# Designing a minibinder for a helix-turn-helix transcriptional regulator

Our target was a helix-turn-helix transcriptional regulator from the Rhizobium/Agrobacterium group.

Target sequence: MTALRAARALAGLSQDELAALAGVSRQIVARIEKGETNILVEAIEKVRVALENQGVVFIDGAAGHGPAVAMSRSDR

Starting binder: SRAAKVRRVFEVLEEIYNEIRREKGLSSEPVSKKEFREIQKEVKKKAKDFIDSLFAEGEYEEIVFLFEDGAFVFPAKD

The predicted pose of the binder on its target:
């Protein structure tokens, strides 16, 4: 399970819904979630930003180890 | 910082996970889905205080820790 797939699940979004929010095709979302490497960084960033706008927090591990993904509490 | 605490909890989870794998003779990768679920229950029990402390800070309502063999979802509902 990739971090973006986990993030989408936390946000309760289908691939179609995420694609619409991010302004990309559903195929782009699916390809990113499969871990394909030939995807424009701008498209990946749009998807990540869309998830962050839904309250998702990406927590990268030190030196890339063991990422975590969290859902922010709605009120601080 | 908040991200640093989550990373520290991840390190604790990883250490406990690997300890239990060694105890069960499962240090070869990967483990089966059934084996992962069994280990997951033990990890959740041993890590409870660390997880409770993390959520007591109030920053997050749900966290997924991504391991190669599977994921740990907190709070534990699954």
């Amino acid at each position: 399970m990739t971090a973006l797939r986990a993030a989408r699940a936390l946000a309760g979004l289908s691939q179609d819904e995420l694609a619409a929010l991010a302004g990309v095709s559903r195929q782009i979302v699916a390809r990113i979630e499969k871990g394909e490497t030939n995807i424009l960084v701008e498209a990946i960033e749009k998807v990540r930003v869309a998830l962050e706008n839904q309250g998702v927090v990406f927590i990268d591990g030190a030196a890339g180890h063991g990422p975590a993904v969290a859902m922010s509490r709605s009120d601080r | 910082s908040r991200a640093a605490k989550v990373r520290r909890v991840f390190e604790v989870l990883e250490e406990i996970y690997n300890e239990i794998r060694r105890e069960k003779g499962l240090s070869s990768e990967p483990v089966s889905k059934k084996e992962f679920r069994e280990i997951q229950k033990e990890v959740k029990k041993k890590a409870k205080d660390f997880i409770d402390s993390l959520f007591a800070e109030g920053e997050y309502e749900e966290i997924v820790f991504l391991f190669e063999d599977g994921a740990f979802v907190f709070p534990a509902k699954d």

Every structure here was modelled, so take each effect on binding as a prediction rather than a measurement.

## Round 1: Glu59 to Gln, Phe65 to Leu, Leu66 to Met

We began at the binder's first strand and the loop before it. Glu59 made a backbone hydrogen bond with target Arg73, Phe65 rested on target Ala68, and Leu66 touched target Met1, Ala3 and Pro67.

These replacements were likely a large setback. No reliable pose emerged, so none could be singled out, and the starting design remained our reference.

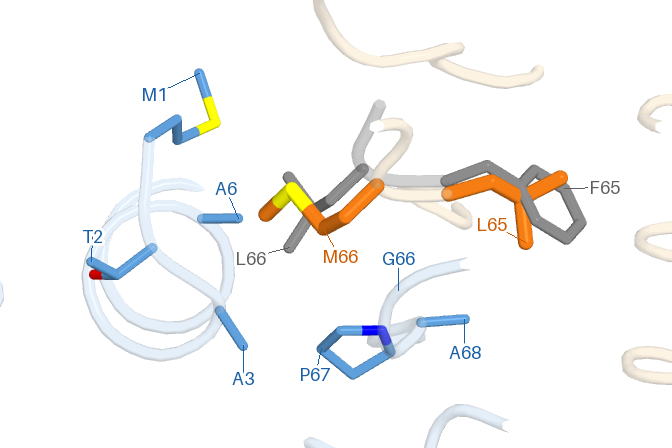
Leu66 to Met and Phe65 to Leu near target Ala3, Pro67 and Ala68, with old side chains gray, new ones orange and target residues blue. These views use one predicted model apiece and draw its polar contacts as dashes; the text follows the consensus of the predictions, so the two can differ.

## Round 2: Val64 to Ile, Leu66 to Lys

On that strand, Val64 touched target Leu10 and paired with the backbone of target Val69, while Leu66 paired with target Pro67.

The predicted effect on binding was strongly negative. The binder could not be placed confidently; perhaps lysine's charge suited the nonpolar patch poorly, though isoleucine may have contributed.

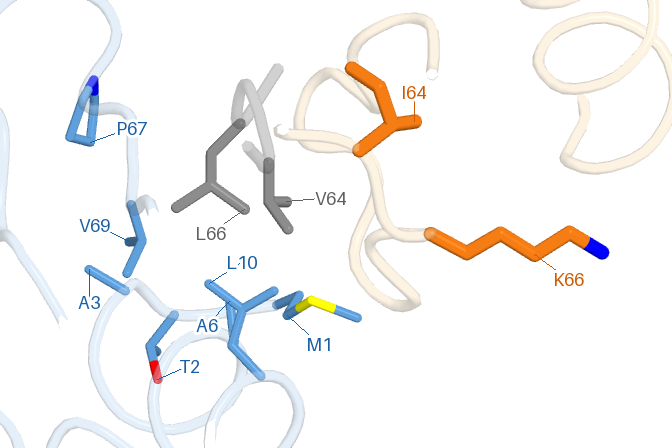
Leu66 to Lys and Val64 to Ile, overlaid on the earlier pose, near target Leu10, Pro67 and Val69.

## Round 3: Lys46 to Glu, Glu62 to Ile

Lys46, in the binder's second helix, had no lasting target contact. Strand residue Glu62 lay against target Leu10 and bonded to the backbone of target Met71.

With both replacements, the modelled complex seemed about as tightly bound, and the reference stood. Ile62 reproduced glutamate's contacts, which may explain the tie, although binder Tyr60 lost touch with target Val57.

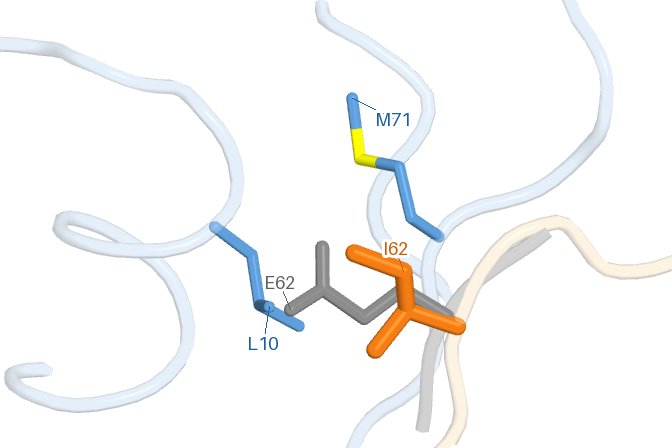
Glu62 to Ile beside target Leu10 and Met71.

## Round 4: Glu61 to Lys, Phe65 to Leu

Strand residue Glu61 both touched and hydrogen-bonded to target Met71, while Phe65 met target Ala68.

This pair likely disfavored complex formation. Lys61 kept its contacts and reached target Arg73, Leu65 only grazed target Pro67 and Ala68, and binder Val64 gained packing against target Val69. Bringing two positive side chains together was one plausible cost.

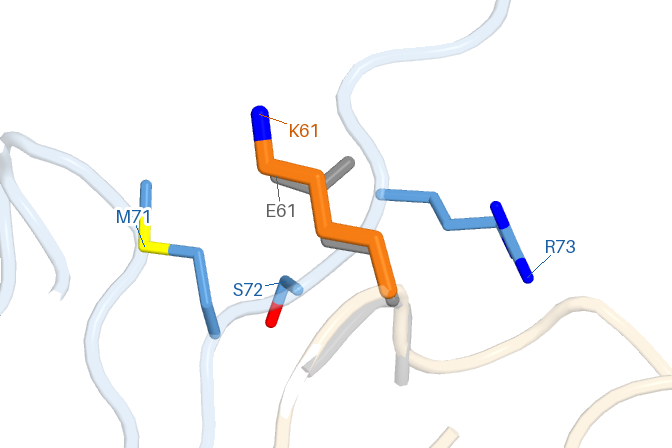
Glu61 to Lys beside target Met71, Ser72 and Arg73.

## Round 5: Glu59 to Asp, Glu62 to Ser

Both binder glutamates made backbone bonds, Glu59 to target Arg73 and Glu62 to target Met71. Glu62 also touched target Leu10.

Shortening them was likely an improvement, and this became the reference. Both bonds survived, Ser62 gave up the leucine contact, and binder Val64 picked up target Ala6. The strand may have settled more comfortably.

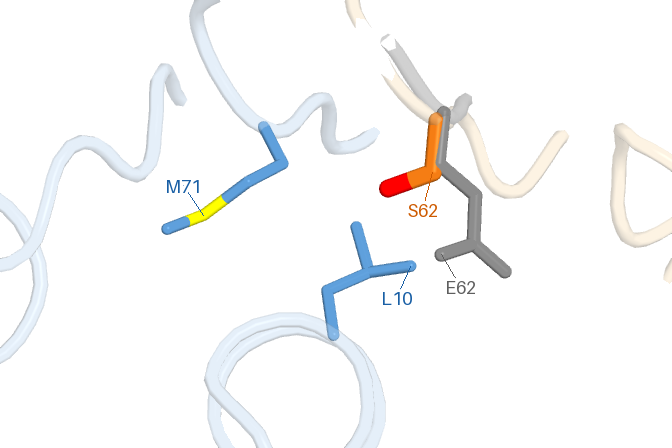
Glu62 to Ser beside target Leu10 and Met71.

## Round 6: Ser62 to Ile, Phe65 to Leu

Binder Ser62 offered only its backbone bond to target Met71, and Phe65 still rested on target Ala68.

The computed effect on binding was positive, and both replacements were carried forward. Ile62 reached target Leu10, a natural hydrophobic partner, while Leu65 made only glancing contact.

The pose also shifted. Binder Val9 met target Ala9 and Leu10, and binder Arg2 approached the like charge of target Arg73, while binder Val6, Arg7 and Gly58 lost contacts. Better coverage of target Leu10 may have helped, but remember that both new residues had appeared earlier without a gain, so context probably mattered.

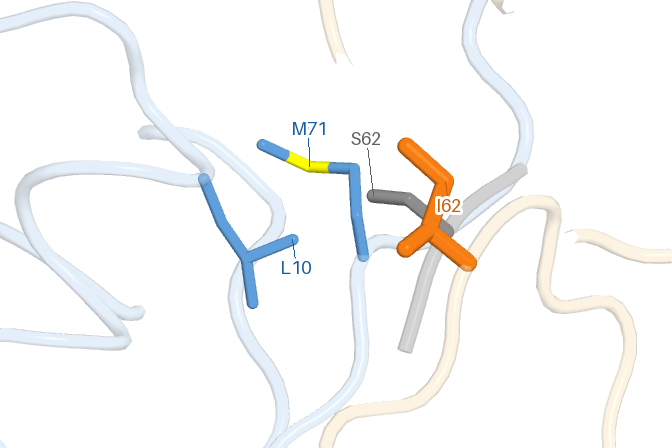
Ser62 to Ile beside target Leu10 and Met71.

## Round 7: Arg2 to Lys, Val64 to Ile, Ala76 to Asp

Arg2, in the binder's first helix, and Ala76, in its tail, both lay near target Arg73. Val64 nestled against target Leu10 and Val69.

With these replacements, the modelled complex seemed far more loosely bound. Lys2 and Asp76 had no steady partners, Ile64 packed against target Ala6 and Leu10, and the pose shifted, separating binder Val9 and Val12 from target Ala9. Isoleucine's extra bulk may have displaced the helix, though it was never tested alone.

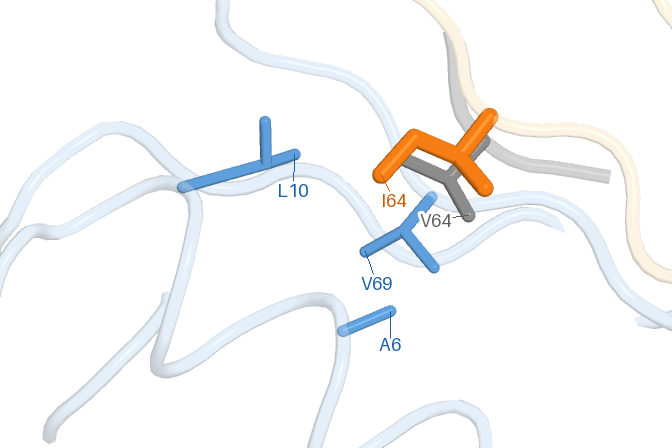
Val64 to Ile among target Ala6, Leu10 and Val69.

## Round 8: Ala47 to His, Asp59 to Lys, Phe67 to Glu

In the binder's loop, Asp59 held target Arg73 through a salt bridge, packing and a backbone bond. Ala47 in the second helix and Phe67 on the strand had no persistent target contacts.

The trio likely favored complex formation, and it became the reference. His47 and Glu67 stayed unengaged, Lys59 kept only the backbone bond, and binder Tyr60 gained a hydrogen bond from its backbone to target Arg73. With a salt bridge lost, the contacts did not fully explain the gain.

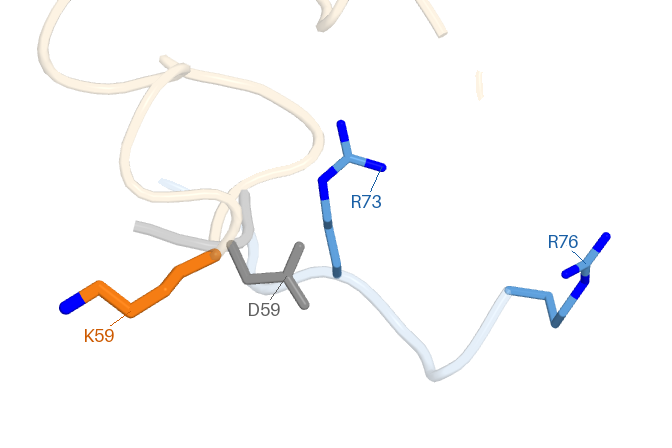
Asp59 to Lys near target Arg73 and Arg76.

## Round 9: Arg8 to Pro, Leu65 to Asp

From the binder's first helix, Arg8 bonded to the backbone of target Ala9 and touched target Gly12. Leu65 skimmed target Pro67 and Ala68.

These replacements were likely a major setback, and no dependable pose remained. Proline tends to break helices and aspartate is poorly suited to strands, so either could have been responsible.

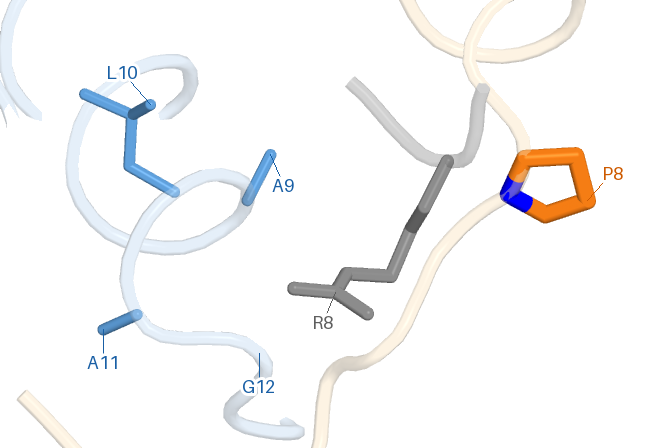
Arg8 to Pro, overlaid on the earlier pose, near target Ala9 and Gly12.

## Round 10: Lys59 to Trp, Ile63 to Met

Binder Lys59 paired with the backbone of target Arg73, while strand residue Ile63 brushed target Ala68, Val69 and Ala70.

The expected effect on binding was sharply negative. Without a trustworthy pose the cause stayed unclear, though losing a strand-favoring isoleucine or crowding the loop might have hurt.

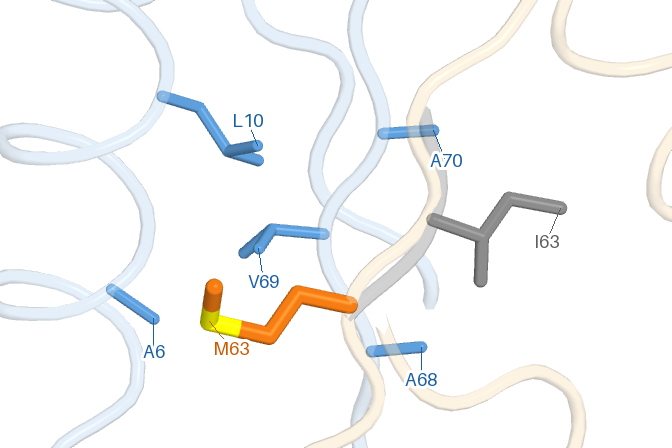
Ile63 to Met near target Ala68, Val69 and Ala70.

## Round 11: Ile20 to His, Leu66 to Met

Ile20, in the binder's first helix, just reached target Thr2. Leu66 sat against target Ala3, Pro67 and Ala68.

With this pair, the predicted complex seemed about as tightly bound, leaving the reference unchanged. His20 remained peripheral, and Met66 kept leucine's contacts while adding target Thr2 and Val69. A flexible, nonpolar side chain appeared tolerable here.

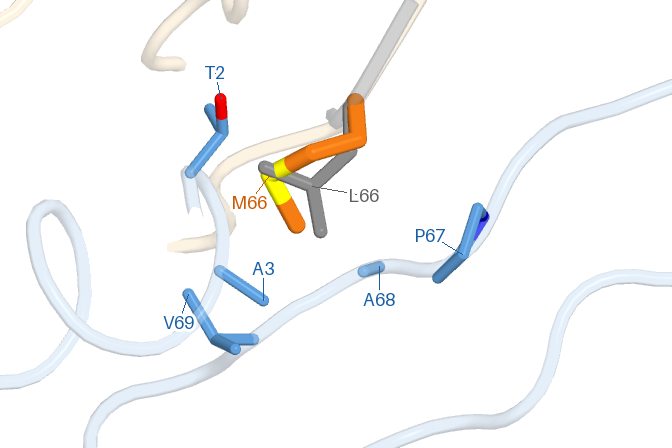
Leu66 to Met near target Thr2, Ala3, Pro67 and Val69.

## Round 12: Glu61 to Gly, Ala71 to Val

Binder Glu61 lay across target Met71 and Arg73, and Ala71, on the binder's second strand, grazed target Thr2.

The replacements likely disfavored complex formation strongly. Val71 still only grazed the target, Gly61 retained just its backbone bond, and binder Arg8 and Val9 lost target Ala9, despite new contacts elsewhere. Glycine may have both removed useful packing and loosened the strand.

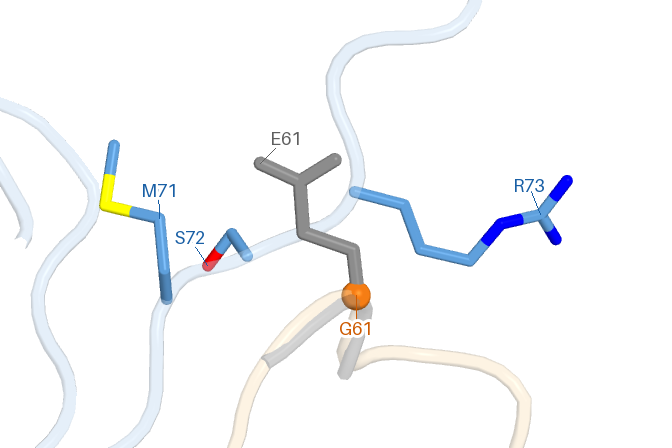
Glu61 to Gly beside target Met71 and Arg73.

## Round 13: Val9 to Leu, Leu66 to Phe

On the binder's first helix, Val9 touched target Ala9 and Leu10, while Leu66 occupied the patch around target Pro67.

Enlarging both was likely a setback. Leu9 kept its partners and Phe66 added target Ala6 and Val69, but binder Arg8 lost its hydrogen bond and binder Val64 lost target Leu10. The added bulk may have pried neighboring contacts apart.

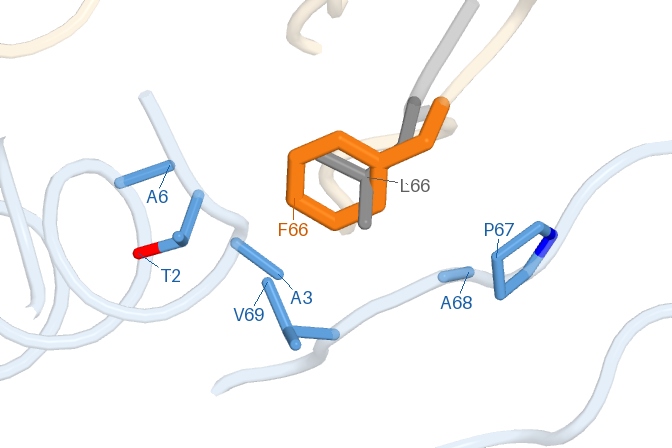
Leu66 to Phe near target Ala3, Ala6, Pro67 and Val69.

## Round 14: Arg2 to Glu, Val9 to Glu, Ile63 to Tyr

Binder Arg2 sat near target Arg73, Val9 covered target Ala9 and Leu10, and Ile63 lightly touched the target's strand.

The predicted effect on binding was heavily negative, with no convincing pose. A charge against target Leu10 might have outweighed any relief of repulsion at position 2, but tyrosine could also have interfered.

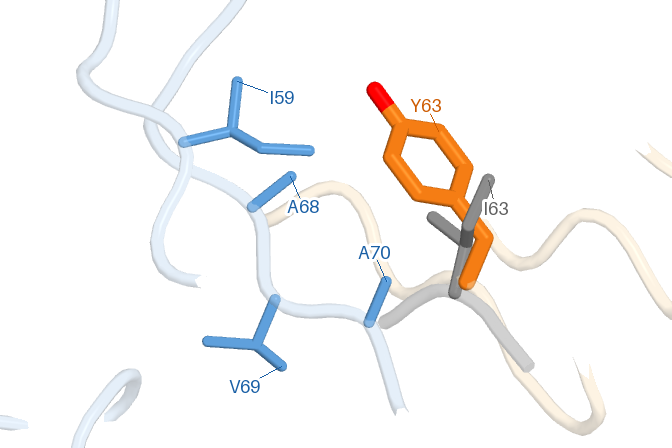
Ile63 to Tyr near target Ile59, Ala68, Val69 and Ala70.

## Round 15: Arg2 to Leu, Val9 to Leu, Leu66 to Phe

Here the binder's Arg2, close to target Arg73, changed along with Val9 by target Leu10 and Leu66 by target Pro67.

With all three, the modelled complex seemed more loosely bound. The pose shifted: Leu2 found target Ile59 and Phe66 spread across its patch, but Leu9 disengaged and binder Glu15 lost its salt bridge to target Arg5. The new packing apparently did not repay those losses.

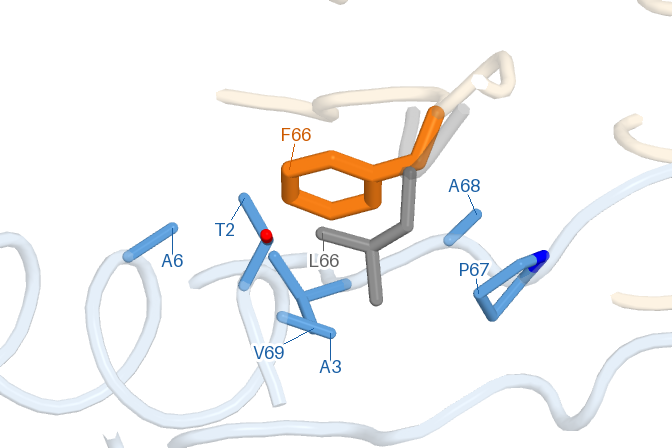
Leu66 to Phe near target Thr2, Ala3, Ala6 and Pro67.

## Round 16: Glu15 to Asn, Leu66 to His

Glu15, on the binder's first helix, paired its charge with target Arg5. Leu66 supplied packing and a backbone bond at target Pro67.

This pair likely disfavored complex formation by a wide margin. The binder adopted a different pose in which neither new residue held the target, plausibly because two anchors had been weakened together.

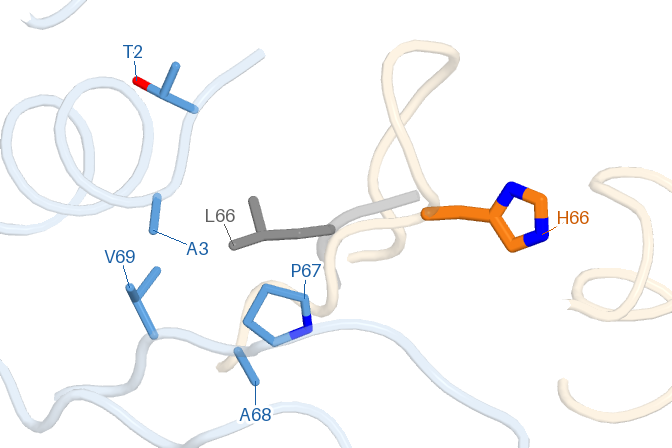
Leu66 to His near target Ala3, Pro67 and Ala68.

## What this target wants from a binder

The best design came from round 8 and was predicted to bind far better than the start. Overall, it carried Ala47 to His, Glu59 to Lys, Glu62 to Ile, Phe65 to Leu and Phe67 to Glu.

Final binder: SRAAKVRRVFEVLEEIYNEIRREKGLSSEPVSKKEFREIQKEVKKKHKDFIDSLFAEGKYEIIVLLEEDGAFVFPAKD

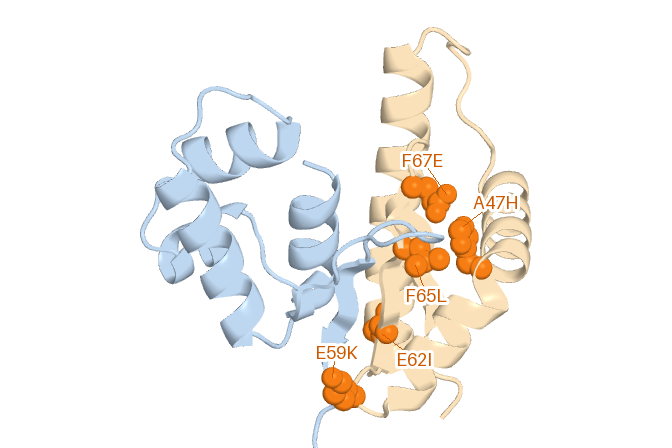
The final complex, with the target pale blue, the binder pale orange and side chains that differ from the start as orange spheres.

The predictions favored a binder loop and strand whose backbone, at positions 59, 61, 62, 64 and 66, paired with target Arg73, Met71, Val69 and Pro67. They favored glutamate at 61, beside target Arg73, and moderately sized nonpolar side chains elsewhere: Val9, Ile62 and Val64 around target Leu10, and leucine or methionine at 66. In the final model, binder Tyr60 covered target Val57, Ile59 and Ala70, while the acidic binder residues Glu15 and Glu19 held target Arg5.

The predictions disfavored designs with extra bulk at binder positions 9 or 64, charge at 9 or 66, rings at 66, proline at 8, or glycine or lysine at 61. Because the replacements always came in groups, each of those warnings remains an inference.